A leucine on a beta strand of the RNA methyltransferase RlmH, from Proteiniclasticum, offered a nanobody two kinds of grip: a hydrophobic side chain to pack against and a backbone open to hydrogen bonding. Nearby helices and loops completed the site. All structures and binding outcomes described here were computed, and none was measured.

Target sequence: MLSIMIVTPKTALPSYYESASKEYIKRLKRYCTLSLQSYDDSISLENLLSGYYTIQVSTKGLPKDSVEFSQHLQELSLGGSSKIALLLDVPFDSDDSLSLSSLSLSPELSFVCMLEQLYRAFRIWNHEPYHK

Starting nanobody, numbered sequentially along the chain: QVQLQESGGGLVQAGGSLRLSCAASGISDDFYNLAWYRQTPGKQRERIAIIPLDGHPAYVDSVKGRFTISRDDAKNTMYLQMNSLIPEDTAVYYCNLENPFSFLGKHFWGRGTQVTVSS

Co-folded model of the target and the binder:
Amino acid sequence: MLSIMIVTPKTALPSYYESASKEYIKRLKRYCTLSLQSYDDSISLENLLSGYYTIQVSTKGLPKDSVEFSQHLQELSLGGSSKIALLLDVPFDSDDSLSLSSLSLSPELSFVCMLEQLYRAFRIWNHEPYHK
Amino acid sequence: QVQLQESGGGLVQAGGSLRLSCAASGISDDFYNLAWYRQTPGKQRERIAIIPLDGHPAYVDSVKGRFTISRDDAKNTMYLQMNSLIPEDTAVYYCNLENPFSFLGKHFWGRGTQVTVSS
Repeated sequence: MLSIMIVTPKTALPSYYESASKEYIKRLKRYCTLSLQSYDDSISLENLLSGYYTIQVSTKGLPKDSVEFSQHLQELSLGGSSKIALLLDVPFDSDDSLSLSSLSLSPELSFVCMLEQLYRAFRIWNHEPYHK
Repeated sequence: QVQLQESGGGLVQAGGSLRLSCAASGISDDFYNLAWYRQTPGKQRERIAIIPLDGHPAYVDSVKGRFTISRDDAKNTMYLQMNSLIPEDTAVYYCNLENPFSFLGKHFWGRGTQVTVSS
């Protein structure tokens, strides 16, 4: 089972984003071990991310549609990467990059969108209904 | 409703070892971060070790290689094995549980346990 860490700048989520996030996190439990970490404290990013394949998620990253993103996760898993870190606007020299949208989104909405697209990628991977 | 209780602190000579335990109860959410913090007088509380749900720990450089964080989910207990202790490790050590998605980034804290390393 994949381990996925989402790393964000330290921020509070309004209650409606928290509620949406909790729903997708609940759905994701069937597919991966998920964790969330903020970066702004004494444990360095180098130490936090050691052993993870790192993907920078930003508007400047490589654009992928949902099928391409799902395929990329599958390829990483088959290639032996069982620990993946998704970095949302984190200043780190990552192994890879991804763009969810060319439009700038708020950090809170970007986080919810990241969770939803991750869930969609697992539905595609398992040939389960969700993606149209 | 989350309650955290540290144990295992005390006085130890430099070069010695201690094992801290954190017993947790009242956890209703399956998604949370577990960590150890420490605080010396006059300084801010510092996160020194974290163990994510996948069990892959991370540490500050000052304790890396000497301290080991672990968790036993069957017992709802987190541990910190501290080896090769030095006087600058003297601090109050806190168990921490964080819900990273709450509006204020809710942290739940234990009462702390004193660790004193004598030269």

That leucine, target Leu36, met the binder's CDR1 and CDR3 loops, while CDR2 and the framework reached target residues including Ile43, Asn47 and Tyr52. Each mutant was made from the best design so far, called the parent sequence, and compared with it.

F101Y+L104F altered CDR3, where Phe101 rested on target Ile25 and Leu104 grazed target Ala12. Predicted affinity decreased. Tyr101 added packing with target Glu18 and Lys22, and Phe104 brushed target Thr11. These contacts did not explain the decline.

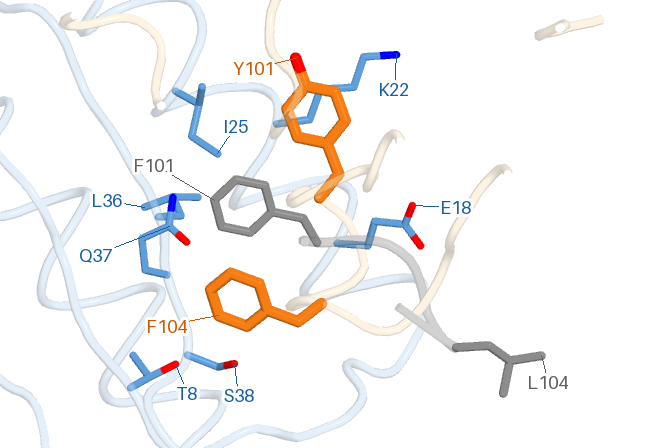
F101Y+L104F is shown with old side chains in gray, new ones in orange, and target residues including Glu18, Lys22 and Ile25 in blue. Here and below, any dashes link polar atoms that lie close in one sampled model; the text follows the consensus of the predictions, so the two can differ.

N33E+F101Y paired the same tyrosine with a substitution in CDR1, where Asn33 hydrogen-bonded to the target's Gln37 and Leu36 backbone. The result was a large predicted loss, with no reliable binding pose. Glutamate lacks asparagine's hydrogen-bond donor, a possible cause, although this pair could not isolate it.

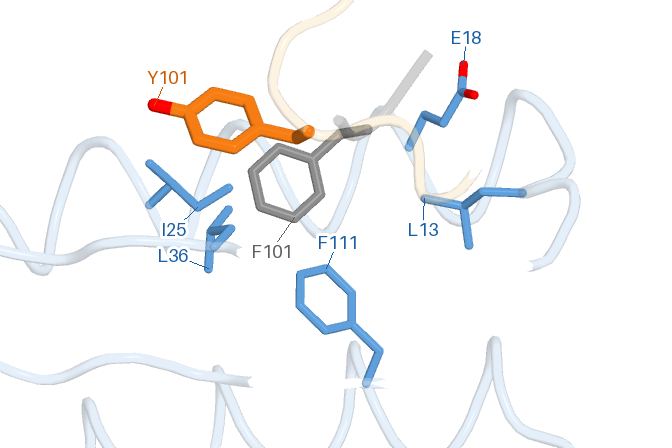
F101Y is shown with target Leu13, Glu18, Ile25, Leu36 and Phe111.

N99K+P100K put two lysines in CDR3, where Asn99 had lightly touched target Glu18 and Pro100 had lain against target Leu36. Predicted affinity fell sharply, and the binder could not be placed with confidence. Extra positive charge may have suited neither the leucine nor the target's nearby lysines.

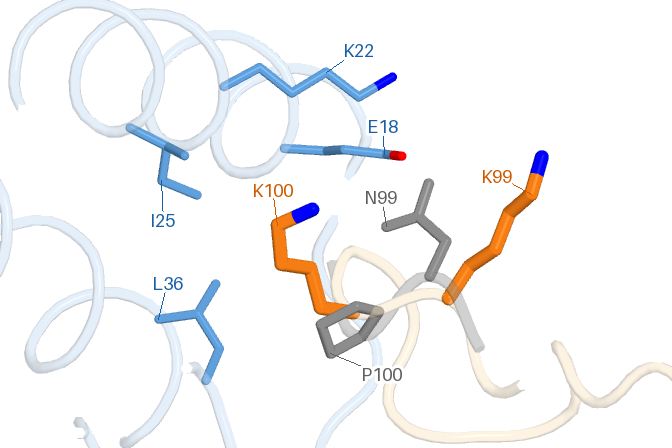
N99K+P100K appears beside target Glu18, Lys22, Ile25 and Leu36.

A58K+F103Y changed two nonpolar contacts, those of CDR2 Ala58 with target Leu48 and CDR3 Phe103 with target Leu13. A large predicted loss followed, and the pose was uncertain. Either a long, charged side chain or an added hydroxyl could have been hard to accommodate against a leucine.

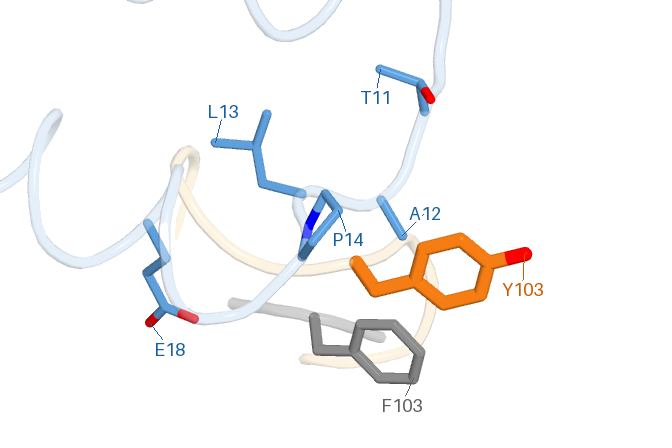
F103Y is laid onto the parent's pose near target Ala12, Leu13 and Glu18.

P52Y+H56R enlarged two CDR2 residues. Binder Pro52 sat against target Met5, while His56 hydrogen-bonded to the target's Ser50 backbone and leaned on its Tyr52 and Lys83. Predicted affinity decreased greatly. No dependable pose emerged, so crowding by the larger side chains remained a conjecture.

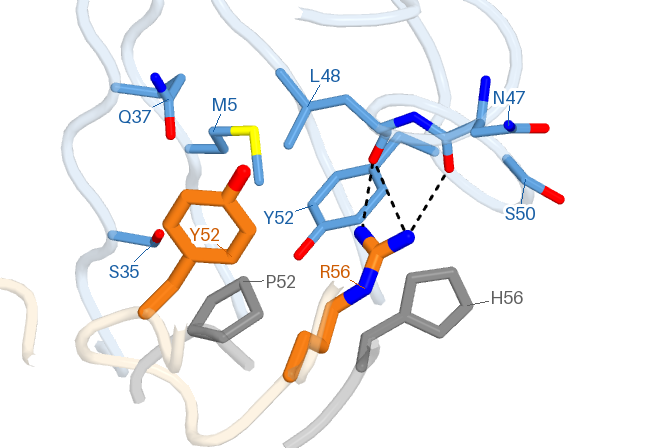
P52Y+H56R is drawn with target Met5, Ser35, Ser50 and Tyr52.

N33E alone replaced the binder amide that bonded to the target's Gln37 and Leu36 backbone. This was enough for a large predicted loss and an unresolved pose. The earlier pair's result therefore needed no contribution from F101Y, and position 33 appeared to favor a neutral donor over a carboxylate.

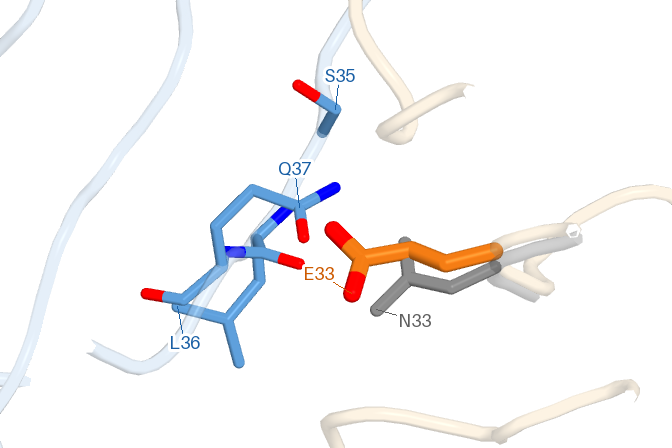
N33E is overlaid on the parent's pose beside target Ser35, Leu36 and Gln37.

D30H+F31L changed CDR1, where Asp30 formed a salt bridge with target Lys29 and Phe31 nestled among target Ile25, Leu34, Ser35 and Leu36. Predicted affinity dropped steeply, leaving no trustworthy pose. Histidine removed the negative charge and leucine offered less surface than the ring, and either could have mattered.

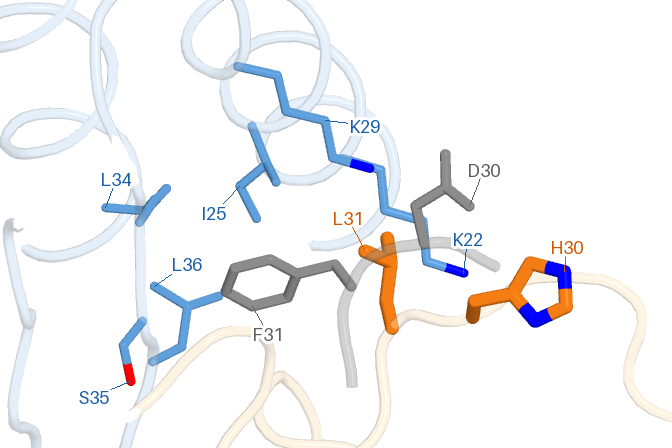
D30H+F31L is shown among target Ile25, Lys29, Leu34, Ser35 and Leu36.

P100L+F101Y replaced the CDR3 residues lying on target Leu36 and Ile25, respectively. It brought a predicted gain and became the parent sequence. Leu100 kept the contact with Leu36, while Tyr101 packed against target Lys22 and Ile25 and hydrogen-bonded to target Lys29. Binder Ser102 also gained a hydrogen bond to target Glu18. Since the tyrosine had fared poorly with other partners, exchanging rigid proline for leucine may have let the loop settle differently while staying hydrophobic, but neither substitution was tested alone.

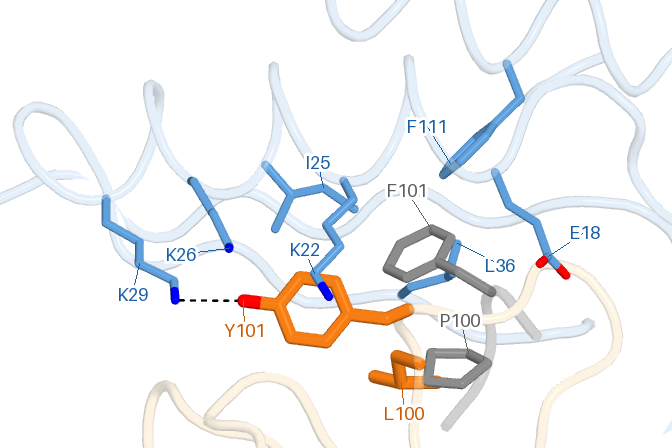
P100L+F101Y appears with target Glu18, Lys22, Ile25, Lys29 and Leu36.

D54N+Y59L altered CDR2. Asp54 lay against the target's Ser3 and Thr33 and hydrogen-bonded to its Tyr52, while the backbone of Tyr59 bonded to target Asn47. The predicted loss was large. Asn54 kept Thr33 but bonded to the target's Leu34 backbone instead, Leu59 lost the bond to Asn47, and binder His56 left target Tyr52 and Lys83. The new contacts apparently did not compensate for those surrendered.

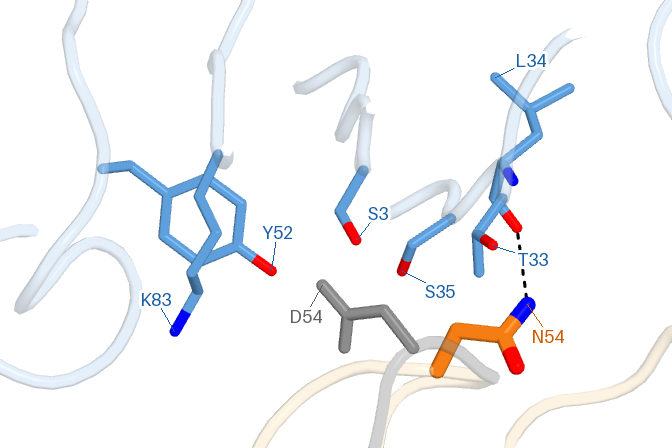
D54N is drawn beside target Ser3, Thr33, Leu34 and Tyr52.

D29R+I50L replaced CDR1 Asp29, which skimmed target Lys22, and CDR2 Ile50, which packed against target Ile43. Predicted affinity decreased sharply, and the pose could not be established. Reversing a charge near a lysine may have caused repulsion, or leucine's different branching may have spoiled the fit.

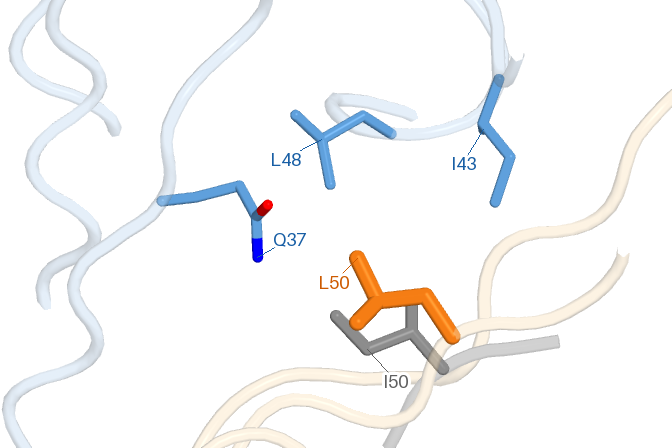
I50L is shown near target Gln37, Ile43 and Leu48.

N33E was then made in the updated parent sequence, where Asn33 still bonded to the target's Gln37 and Leu36 backbone. Again there was a large predicted loss. This time a pose was available: Glu33 bonded to target Ser35 and Gln37 but not to the Leu36 backbone, and binder Ser102 lost its bond to target Glu18. This supported the inference that the amide's backbone bond was hard to replace.

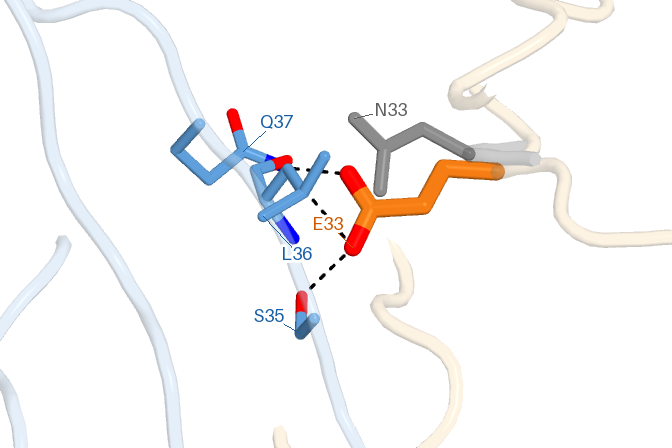
N33E appears alongside target Ser35, Leu36 and Gln37.

D54E lengthened the binder aspartate that touched target Ser3, Thr33 and Tyr52 by one methylene group. Predicted affinity decreased greatly. Glu54 retained only Thr33, and binder His56 lost its hold on the target's Ser50 backbone and Tyr52. With charge unchanged, side-chain length was the likely problem.

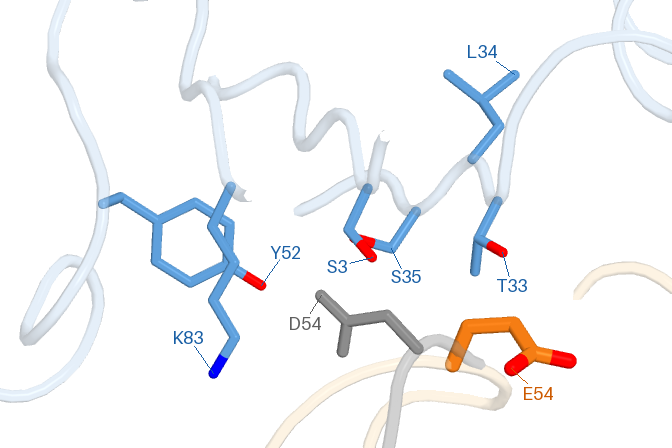
D54E is drawn with target Ser3, Thr33, Tyr52 and Lys83.

D54K+L104M reversed that same aspartate's charge and replaced CDR3 Leu104, then in faint contact with target Thr11 and Leu13. The mutant suffered a large predicted loss. Lys54 kept only target Thr33, although Met104 reached target Leu36, Gln37 and Ser38, and binder Phe103 also met Leu36. As with asparagine and glutamate at position 54, the bond to target Tyr52 vanished, which plausibly outweighed the added packing.

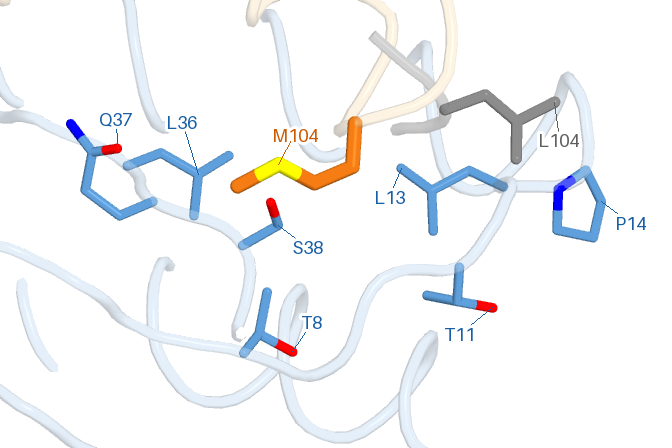
L104M is shown with target Thr11, Leu13, Leu36, Gln37 and Ser38.

P52V replaced a binder proline that, in this parent sequence, only grazed target Met5, Ser35 and Gln37. Predicted affinity was essentially unchanged, and the substitution was not kept. Val52 packed against Met5 and Ser35, and binder Asp54 gained a bond to target Ser3. Meanwhile, binder His56 switched from the target's Ser50 backbone to that of Leu48 and left target Lys83. The trades seemed to cancel.

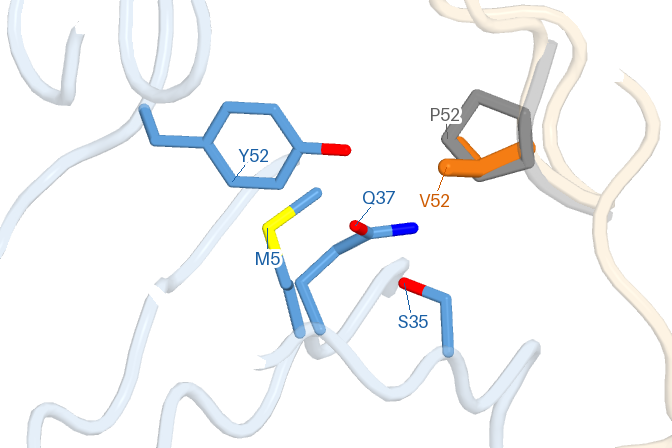
P52V appears near target Met5, Ser35, Gln37 and Tyr52.

F31D put an aspartate in place of the CDR1 ring that sat among target Ile25, Leu34, Ser35 and Leu36. A large predicted loss resulted, with no credible pose. A short, charged side chain probably could neither fill this mostly nonpolar patch nor repay the cost of shedding its water.

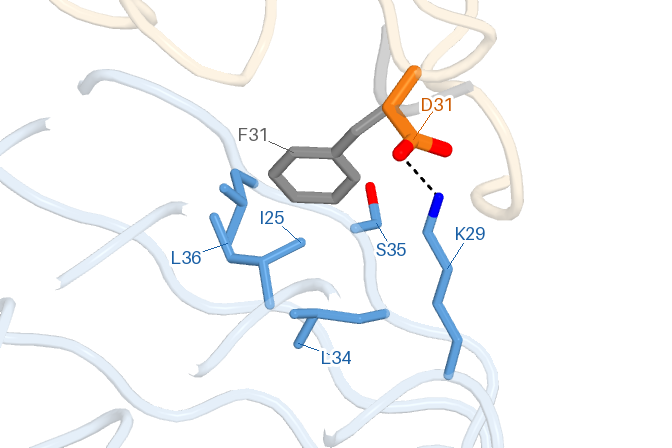
F31D is drawn among target Ile25, Lys29, Leu34, Ser35 and Leu36.

I50V+P52L trimmed the binder isoleucine resting on target Ile43 and enlarged the proline that brushed target Met5, Ser35 and Gln37. Predicted affinity increased, and both substitutions entered the parent sequence. Val50 still met Ile43, Leu52 packed against target Ser35 and Gln37, and binder Asp54 and His56 shifted as they had with P52V. Because those shifts had accompanied no benefit before, a better combined fit of valine and leucine was the likelier explanation.

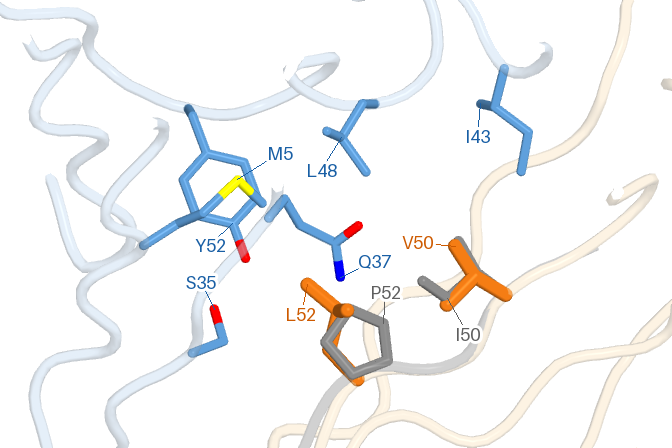
I50V+P52L is shown with target Met5, Ser35, Gln37 and Ile43.

L52R+D54E replaced the new CDR2 leucine, which lay on target Ser35 and Gln37, and binder Asp54, which bonded to target Ser3 and Tyr52 and touched target Thr33. Predicted affinity fell steeply, and the binder's placement was unclear. D54E alone had already caused a large predicted loss, so it may have sufficed here, leaving the arginine's own effect unknown.

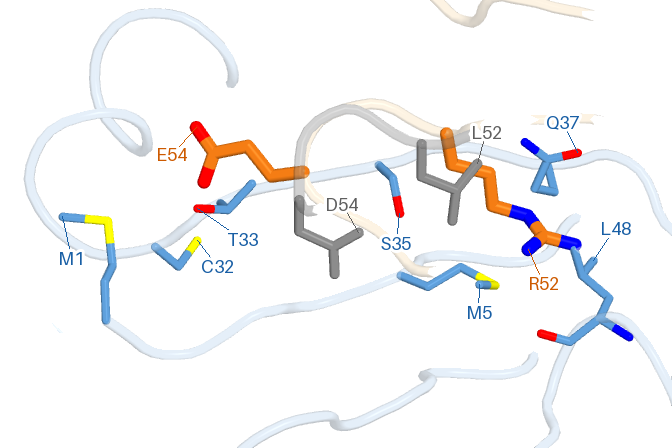
L52R+D54E is laid onto the parent's pose beside target Met5, Thr33, Ser35 and Gln37.

L104P introduced a proline in CDR3, where Leu104 now rested against target Ala12. It gave a predicted gain and was carried forward. Pro104 kept the Ala12 contact, while its neighbor, binder Phe103, gained packing with target Ser21 and Leu36. Proline restricts the backbone, so it may have held the loop in a shape that seated the ring more fully.

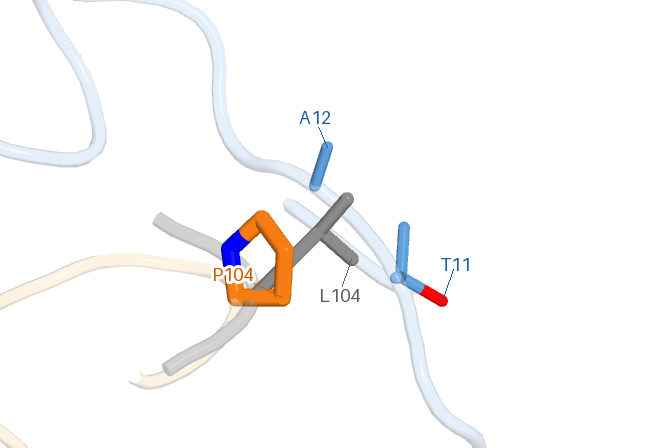
L104P appears next to target Thr11 and Ala12.

The best design overall combined I50V+P52L+P100L+F101Y+L104P, with a large predicted gain over the starting nanobody and a confidently modelled interface.

Final sequence: QVQLQESGGGLVQAGGSLRLSCAASGISDDFYNLAWYRQTPGKQRERIAVILLDGHPAYVDSVKGRFTISRDDAKNTMYLQMNSLIPEDTAVYYCNLENLYSFPGKHFWGRGTQVTVSS

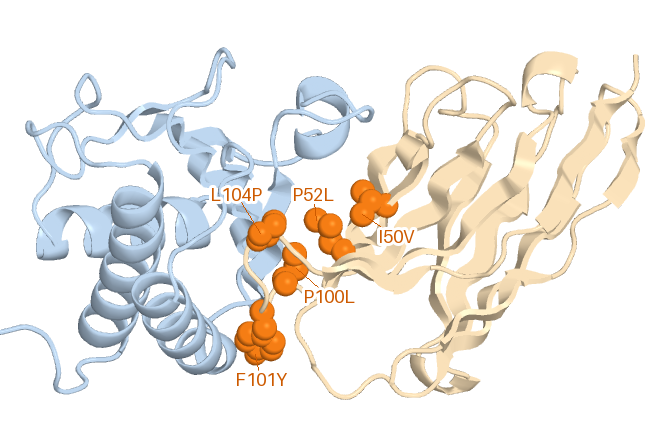
The whole final complex is shown with the target in pale blue, the binder in pale orange, and the side chains of I50V+P52L+P100L+F101Y+L104P as orange spheres.

Against this target, the predictions favored a binder that surrounded target Leu36 with hydrophobic side chains while hydrogen-bonding to its backbone. Binder Phe31, Leu100 and Phe103 supplied the packing, and the neutral amide of Asn33 supplied the bond. Beside them, binder Asp30 paired with target Lys29, and Tyr101 lay along target Lys22, Ile25 and Lys26. That tyrosine was favored only together with Leu100, whereas proline at binder position 104 helped as a single substitution.

In CDR2, the predictions favored the aliphatic pair Val50 and Leu52, along with a short acidic side chain at position 54 to bond with target Ser3 and Tyr52. Binder His56, Ala58 and the Tyr59 backbone extended the contact across target Tyr52, Leu48 and Asn47. Framework residues also took part, notably Arg47 in a salt bridge with target Asp41, but they were never varied.

The clearest things to avoid, each a large predicted loss on its own, were aspartate at binder position 31 and glutamate at 33 or 54. Every mutant that replaced Asp54 or introduced a lysine or arginine also showed a large predicted loss, though the basic residues always came with a second substitution and could not be blamed individually.